# Minibinder designs against a Paraburkholderia Gp16 family protein

The target was a Gp16 family phage-associated protein from Paraburkholderia.

Target sequence: MPLKTLEEVREEFNRYGVSVSSWANQHRIPRNIVSGVLQGRLKGKRGHAHNAAVLLGLKDGVVNREDAHGPASDEVQAEKNG

Starting binder sequence: GPFDDPGFIPVTVTLPSAGESFDVVVDLLNAEKTSDDVLKEIYRDQIERQAGEAFVARLMESQGPALVEEYRRIARERQQ

Backbone model:
Amino acid sequence: MPLKTLEEVREEFNRYGVSVSSWANQHRIPRNIVSGVLQGRLKGKRGHAHNAAVLLGLKDGVVNREDAHGPASDEVQAEKNG
Amino acid sequence: GPFDDPGFIPVTVTLPSAGESFDVVVDLLNAEKTSDDVLKEIYRDQIERQAGEAFVARLMESQGPALVEEYRRIARERQQ
Repeated sequence: MPLKTLEEVREEFNRYGVSVSSWANQHRIPRNIVSGVLQGRLKGKRGHAHNAAVLLGLKDGVVNREDAHGPASDEVQAEKNG
Repeated sequence: GPFDDPGFIPVTVTLPSAGESFDVVVDLLNAEKTSDDVLKEIYRDQIERQAGEAFVARLMESQGPALVEEYRRIARERQQ
């Protein structure tokens, strides 16, 4: 499967009106991680950023299920505090 | 664009014990409500680009809590 560029992913978000916050919540990834990946600030080598990069189609890989058990609560924590 | 976040600023973080400096992007608006583990992941990703995987792994292991506190301190100061 061909990978998407950051520009292609950003265009998809714009065309479909996808909210970064909504997407992050749906996939249980902290919003600032997703934002960082979309802006090129995070490379996404491991952890939540890796999962985001894979789910966005930027990277070929497998989502790490171990992060779904614990770190997913971080984005919920940030959302609830905001 | 819609992905720009004006609350993110580039800063240079200097660790007192190591004398090392790193360029990181601080999330001014969300720093306090972002968990320690997520802040460590952000640092890890950004510092690894500058200093390599082995270095950042040792840094996070030895000084992770100090880096988290520095992130939040910078965010508080810049919001004044």

All structures and effects on binding here were computed rather than measured, and reflect how a structure prediction model judged the interface.

## The binder's loop and first helix

The first design carried N30D, at a binder loop residue that only grazed target R31. Predicted affinity increased, and this design became the baseline. D30 formed a salt bridge with target R31, so adding a negative charge with little change in size probably turned a marginal contact into a useful one.

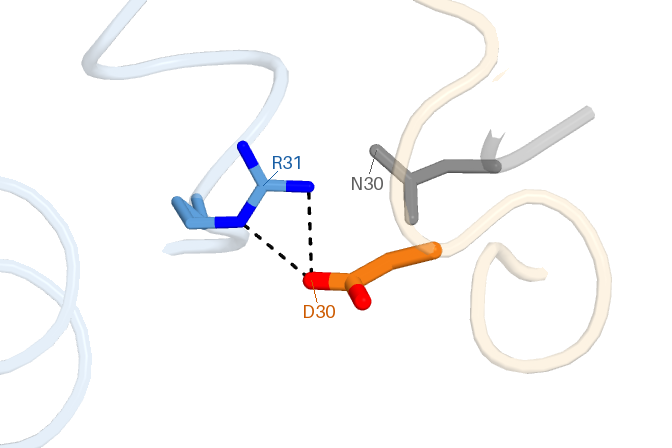
Binder replacement N30D beside target R31, with the old side chain in gray, the new one in orange and the target residue in blue. Dashes in these pictures mark polar contacts in a single prediction; the text follows the consensus of the predictions, so the two can differ.

In the binder's first helix, R49Q replaced an arginine that hydrogen-bonded to the backbone of target R41 and rested against target K43. The result was an increase in predicted affinity, and R49Q joined N30D in the baseline. Glutamine kept the same contacts, so the benefit may have come from removing a positive charge beside a basic target loop.

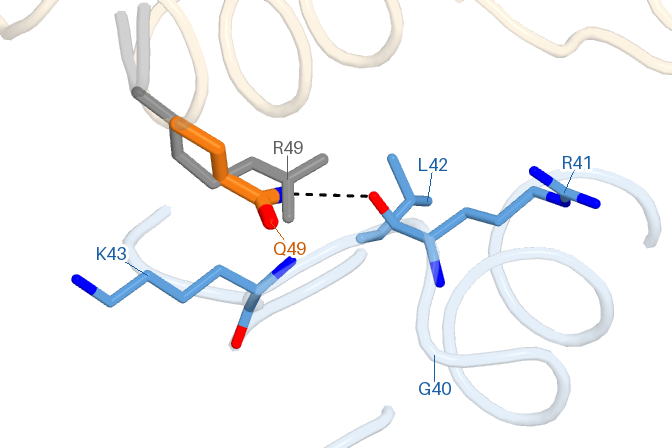
R49Q with target G40, R41, L42 and K43.

V38L lengthened a side chain of the same helix that sat against target P30 and I33. Predicted affinity decreased sharply, and valine stayed. Leucine reached the same partners, but binder E41 lost its contact with target I33. This hydrophobic patch may have had too little room for leucine to fit without disturbing its neighbors.

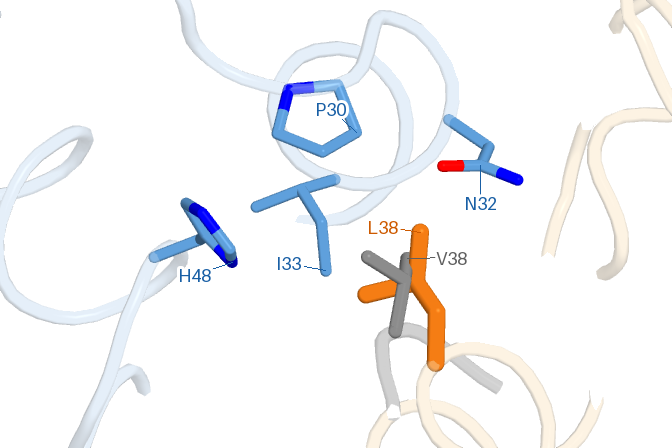
V38L with target P30, N32, I33 and H48.

E32D shortened a binder loop residue that had no lasting contact with the target. Predicted affinity was essentially unchanged, and the replacement was not kept. Aspartate found no partner either, and preserving the charge away from the interface probably altered little.

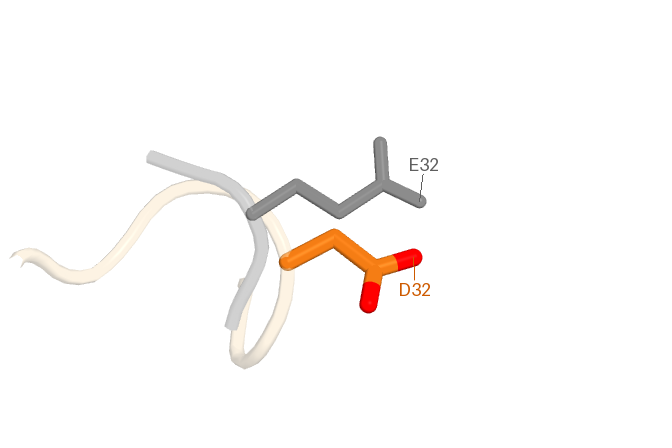
E32D, with no target residue near enough to be drawn.

The next design, K40L, changed a first-helix residue that also lacked a steady target partner. It left predicted affinity about level, so the baseline stood. Leucine did not engage the target, and although binder D27 no longer lay against target N32, that loss apparently mattered little.

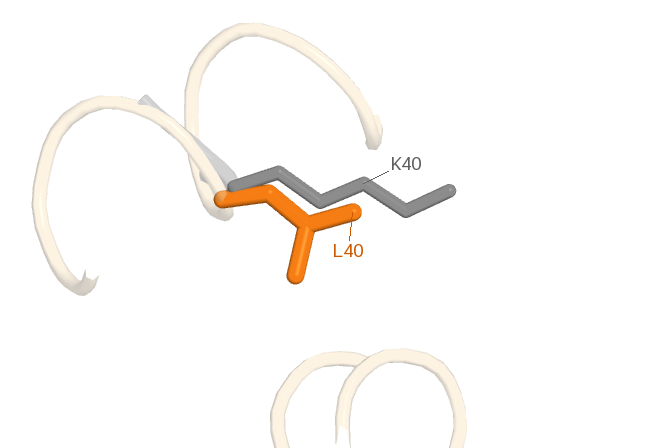
K40L, with the old binder laid onto the new pose and no target residue near enough to be drawn.

## Binder position 45 and the second strand

D45Q replaced a first-helix aspartate that nestled against target L42 and K43 and hydrogen-bonded to the backbone of target K43 and G44. A large decrease in predicted affinity followed, and D45 was retained. The binder could not be placed with confidence, leaving no new contacts to interpret. A short carboxylate can accept hydrogen bonds from a loop's backbone amides, and the longer, neutral glutamine probably filled that role poorly.

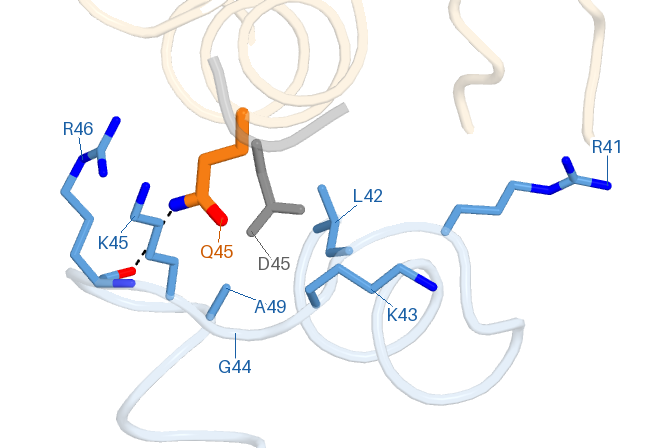
D45Q with target R41 through R46 and A49.

D45E kept the charge facing that same stretch of target backbone but added a methylene group. Predicted affinity decreased, leaving the baseline as it was. Glutamate touched target L42, G44 and K45 and hydrogen-bonded to the backbone of K43, G44 and K45, while target L42 gained a contact with binder I42 and lost its contact with binder Q46. Despite the wider hydrogen bonding, the extra length may have shifted how the helix sat.

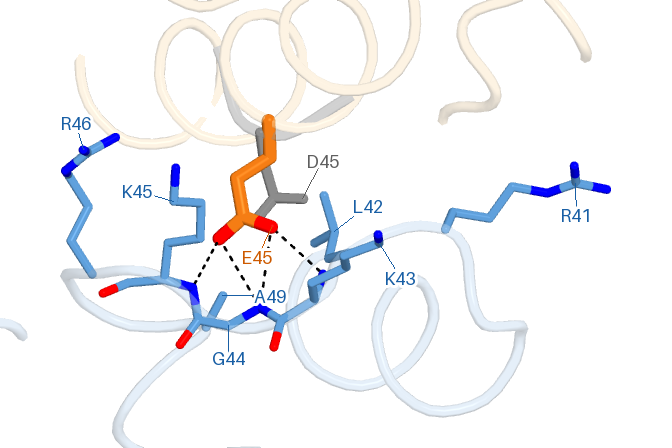
D45E with target R41 through R46 and A49.

One design combined V25L, L28S and E32D. Binder V25, on the second strand, leaned on target R41, while binder loop residues L28 and E32 had no stable target contacts. There was no clear change in predicted affinity, and the combination was set aside. L25 still met target R41, and S28 and D32 remained unengaged. Elsewhere, binder D27 gained a hydrogen bond to target S35, binder I42 met target L42, and binder E48 settled against target K45. These gains may have been offset as binder D27 lost its salt bridge to target R31 and binder F3 its backbone hydrogen bond to target Q39.

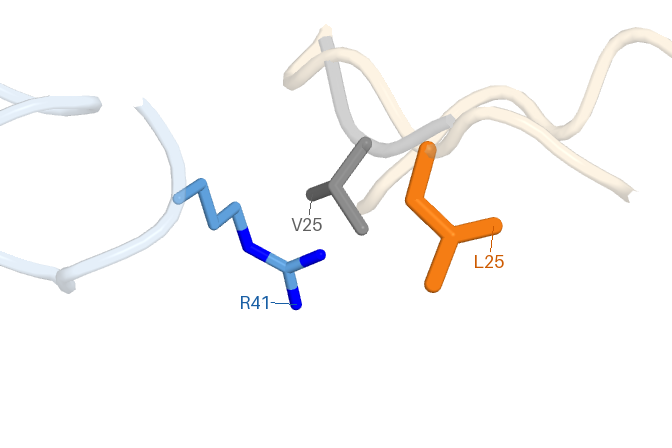
V25L beside target R41.

## The target backbone from K43 to A49

E41Q removed the charge from a first-helix glutamate that lay against target I33, G47 and H48 and hydrogen-bonded to the backbone of target H48 and A49. Predicted affinity decreased steeply, and E41 stayed. No reliable binding arrangement emerged. Since glutamine is nearly the same size as glutamate, the carboxylate itself was probably what the target's backbone amides needed.

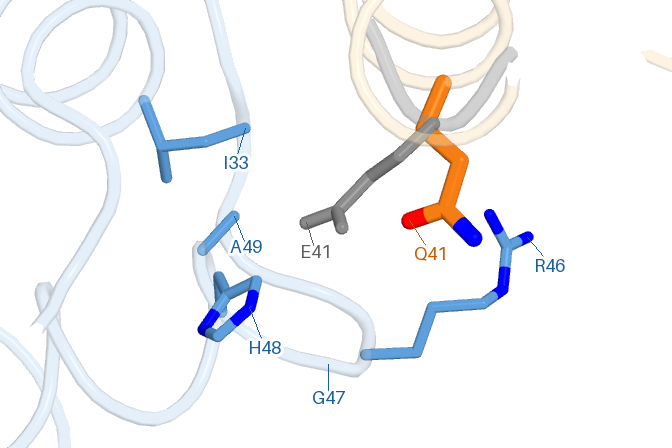
E41Q with target I33 and R46 through A49.

E41D kept the charge but shortened the side chain that had reached the backbone of target H48 and A49. This design showed a decrease in predicted affinity and was not adopted. Aspartate held no consistent contact with the target, suggesting that the position needed reach as well as charge.

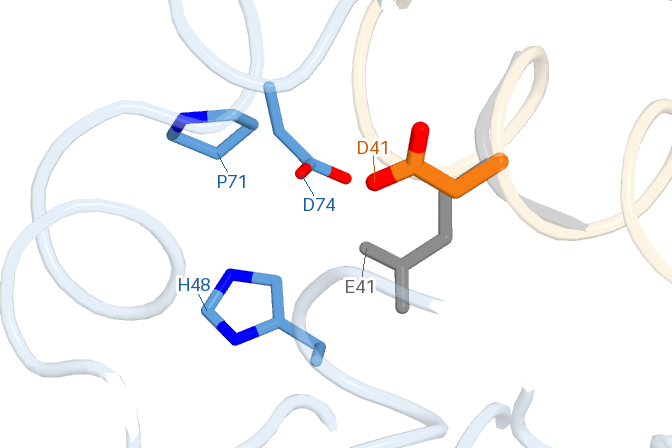
E41D with target H48, P71 and D74, the old binder laid onto the new pose.

With E41F, an aromatic ring replaced the glutamate lying along target I33, G47 and H48. The decrease in predicted affinity was large, and the baseline held. The modelled placement was too uncertain to assign contacts. Phenylalanine's side chain cannot make glutamate's hydrogen bonds, and hydrophobic bulk was apparently no substitute.

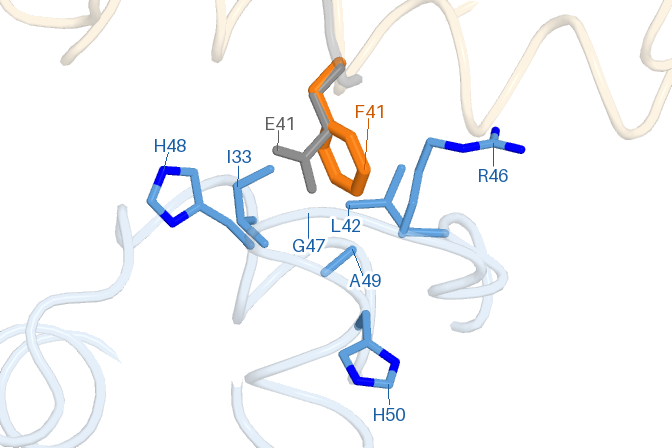
E41F laid onto the baseline's pose, with target I33, L42 and R46 through H50.

D45W put a tryptophan where the binder's aspartate had bonded to the backbone of target K43 and G44. Predicted affinity decreased greatly, so the design was dropped. It had no dependable bound position. The indole lacked a carboxylate and was probably too bulky for a site where even glutamate had fared worse than aspartate.

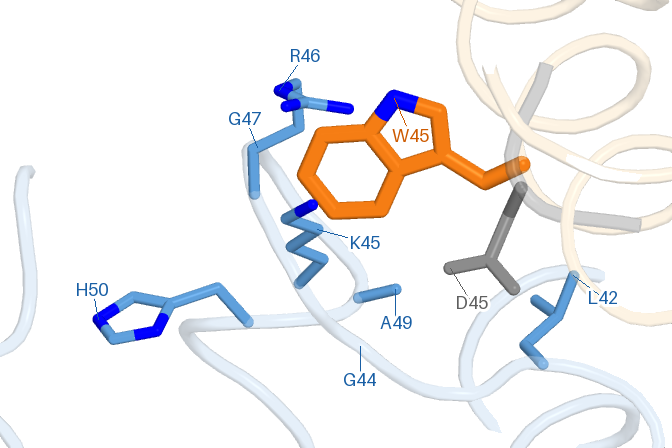
D45W laid onto the baseline's pose, with target L42, G44 through G47, A49 and H50.

E41N made the binder's link to the backbone of target H48 and A49 both shorter and neutral. It brought a sharp decrease in predicted affinity, and glutamate remained. Unlike the similarly sized aspartate, asparagine gave no trustworthy complex, consistent with charge and length both contributing here.

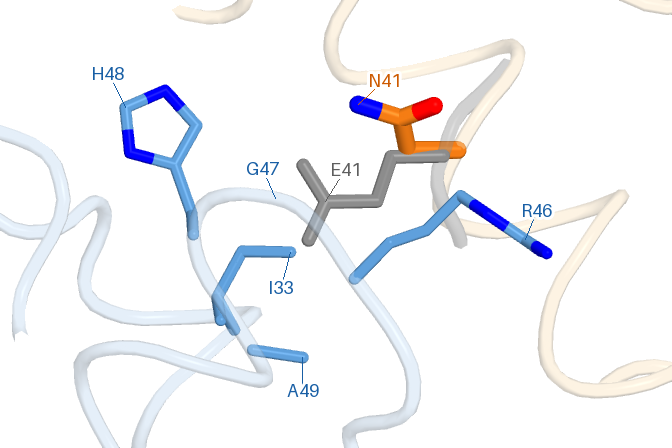
E41N laid onto the baseline's pose, with target I33 and R46 through A49.

## Along the target's basic loop

Another design combined V25L, K33R and Q63E. Binder V25 touched target R41, whereas K33 in the binder's loop and Q63 in its second helix had no regular target partners. Predicted affinity increased, and all three replacements entered the baseline. L25 now lay against target L42 as well as R41, while R33 and E63 made no steady contact. Binder F3 gained target N14 but lost target V20 and its backbone hydrogen bond to Q39, and binder F8 traded packing against target Q39 for N32 and G36. Broader leucine packing or a more negative charge could have helped, but no replacement was isolated, and V25L had also appeared in a combination that made no clear difference.

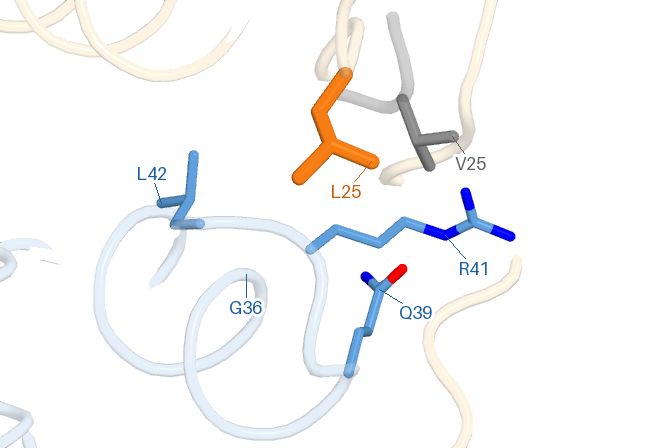
V25L with target G36, Q39, R41 and L42.

On this baseline, E48M replaced a first-helix glutamate that formed salt bridges with target K45 and R46. Predicted affinity decreased by a wide margin, and E48 was kept. Methionine merely rested against target K45. Binder D27 gained packing with target N32 and binder E41 a hydrogen bond to target H48, while binder F3 lost target N14 and binder F8 lost a backbone hydrogen bond to target Q39. The missing salt bridges were the likeliest cause.

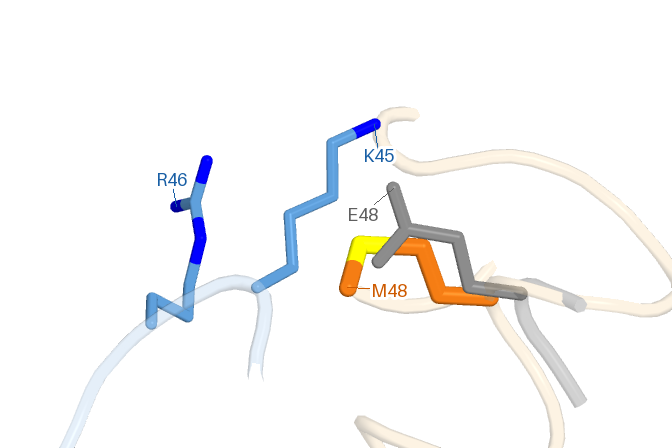
E48M with target K45 and R46.

D45E was then tried on the updated baseline, where aspartate still contacted target L42, K43 and G44. This time the decrease in predicted affinity was large, and D45 stayed. Glutamate touched target L42 and bonded to the backbone of K43, G44 and K45. Binder L25 lost target L42, binder Q46 lost its hydrogen bond to the backbone of target R41, binder F3 exchanged target N14 for V20, and binder D27 and I42 gained packing with target N32. As before, the longer side chain seemed to make its bonds at the expense of the surrounding fit.

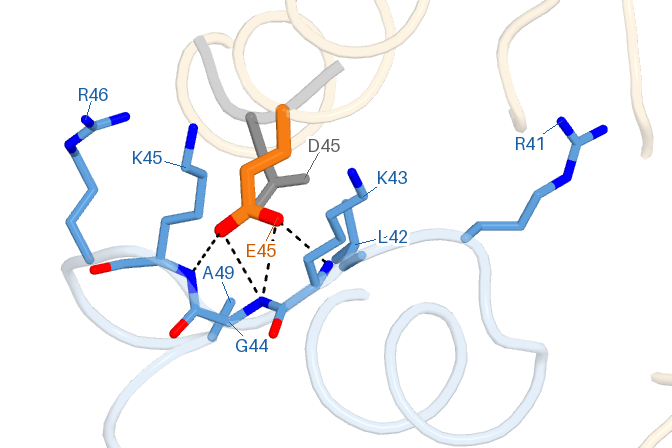
D45E with target R41 through R46 and A49.

## The whole interface

The best design overall carried V25L, N30D, K33R, R49Q and Q63E. Its predicted affinity was far higher than that of the starting binder, and its interface was modelled with confidence.

Final binder sequence: GPFDDPGFIPVTVTLPSAGESFDVLVDLLDAERTSDDVLKEIYRDQIEQQAGEAFVARLMESEGPALVEEYRRIARERQQ

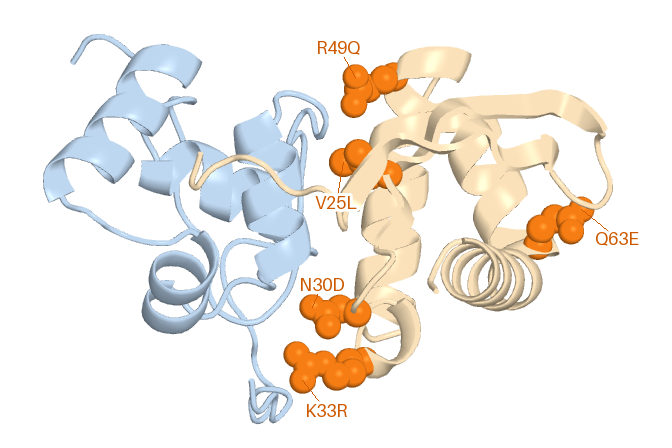
The final complex, with the target in pale blue, the binder in pale orange and side chains that differ from the start as orange spheres.

The predictions favored a binder whose first helix presented precisely sized acids: glutamate at 41 for the backbone of target H48 and A49, aspartate at 45 for the backbone of target K43 and G44, and glutamate at 48 for target K45 and R46. They also preferred aspartate at binder position 30, facing target R31, and neutral glutamine over arginine at 49.

For nonpolar contacts, the predictions favored a compact valine at binder position 38 against target P30 and I33. Binder F3 lay against target R10, F13, N14 and L38, binder F8 against target N32 and G36, and binder L25 against target R41 and L42, though their individual contributions were not tested. The changes to avoid, by these predictions, were neutralizing or resizing binder E41 or D45, exchanging the charge of E48 for a nonpolar side chain, and enlarging V38.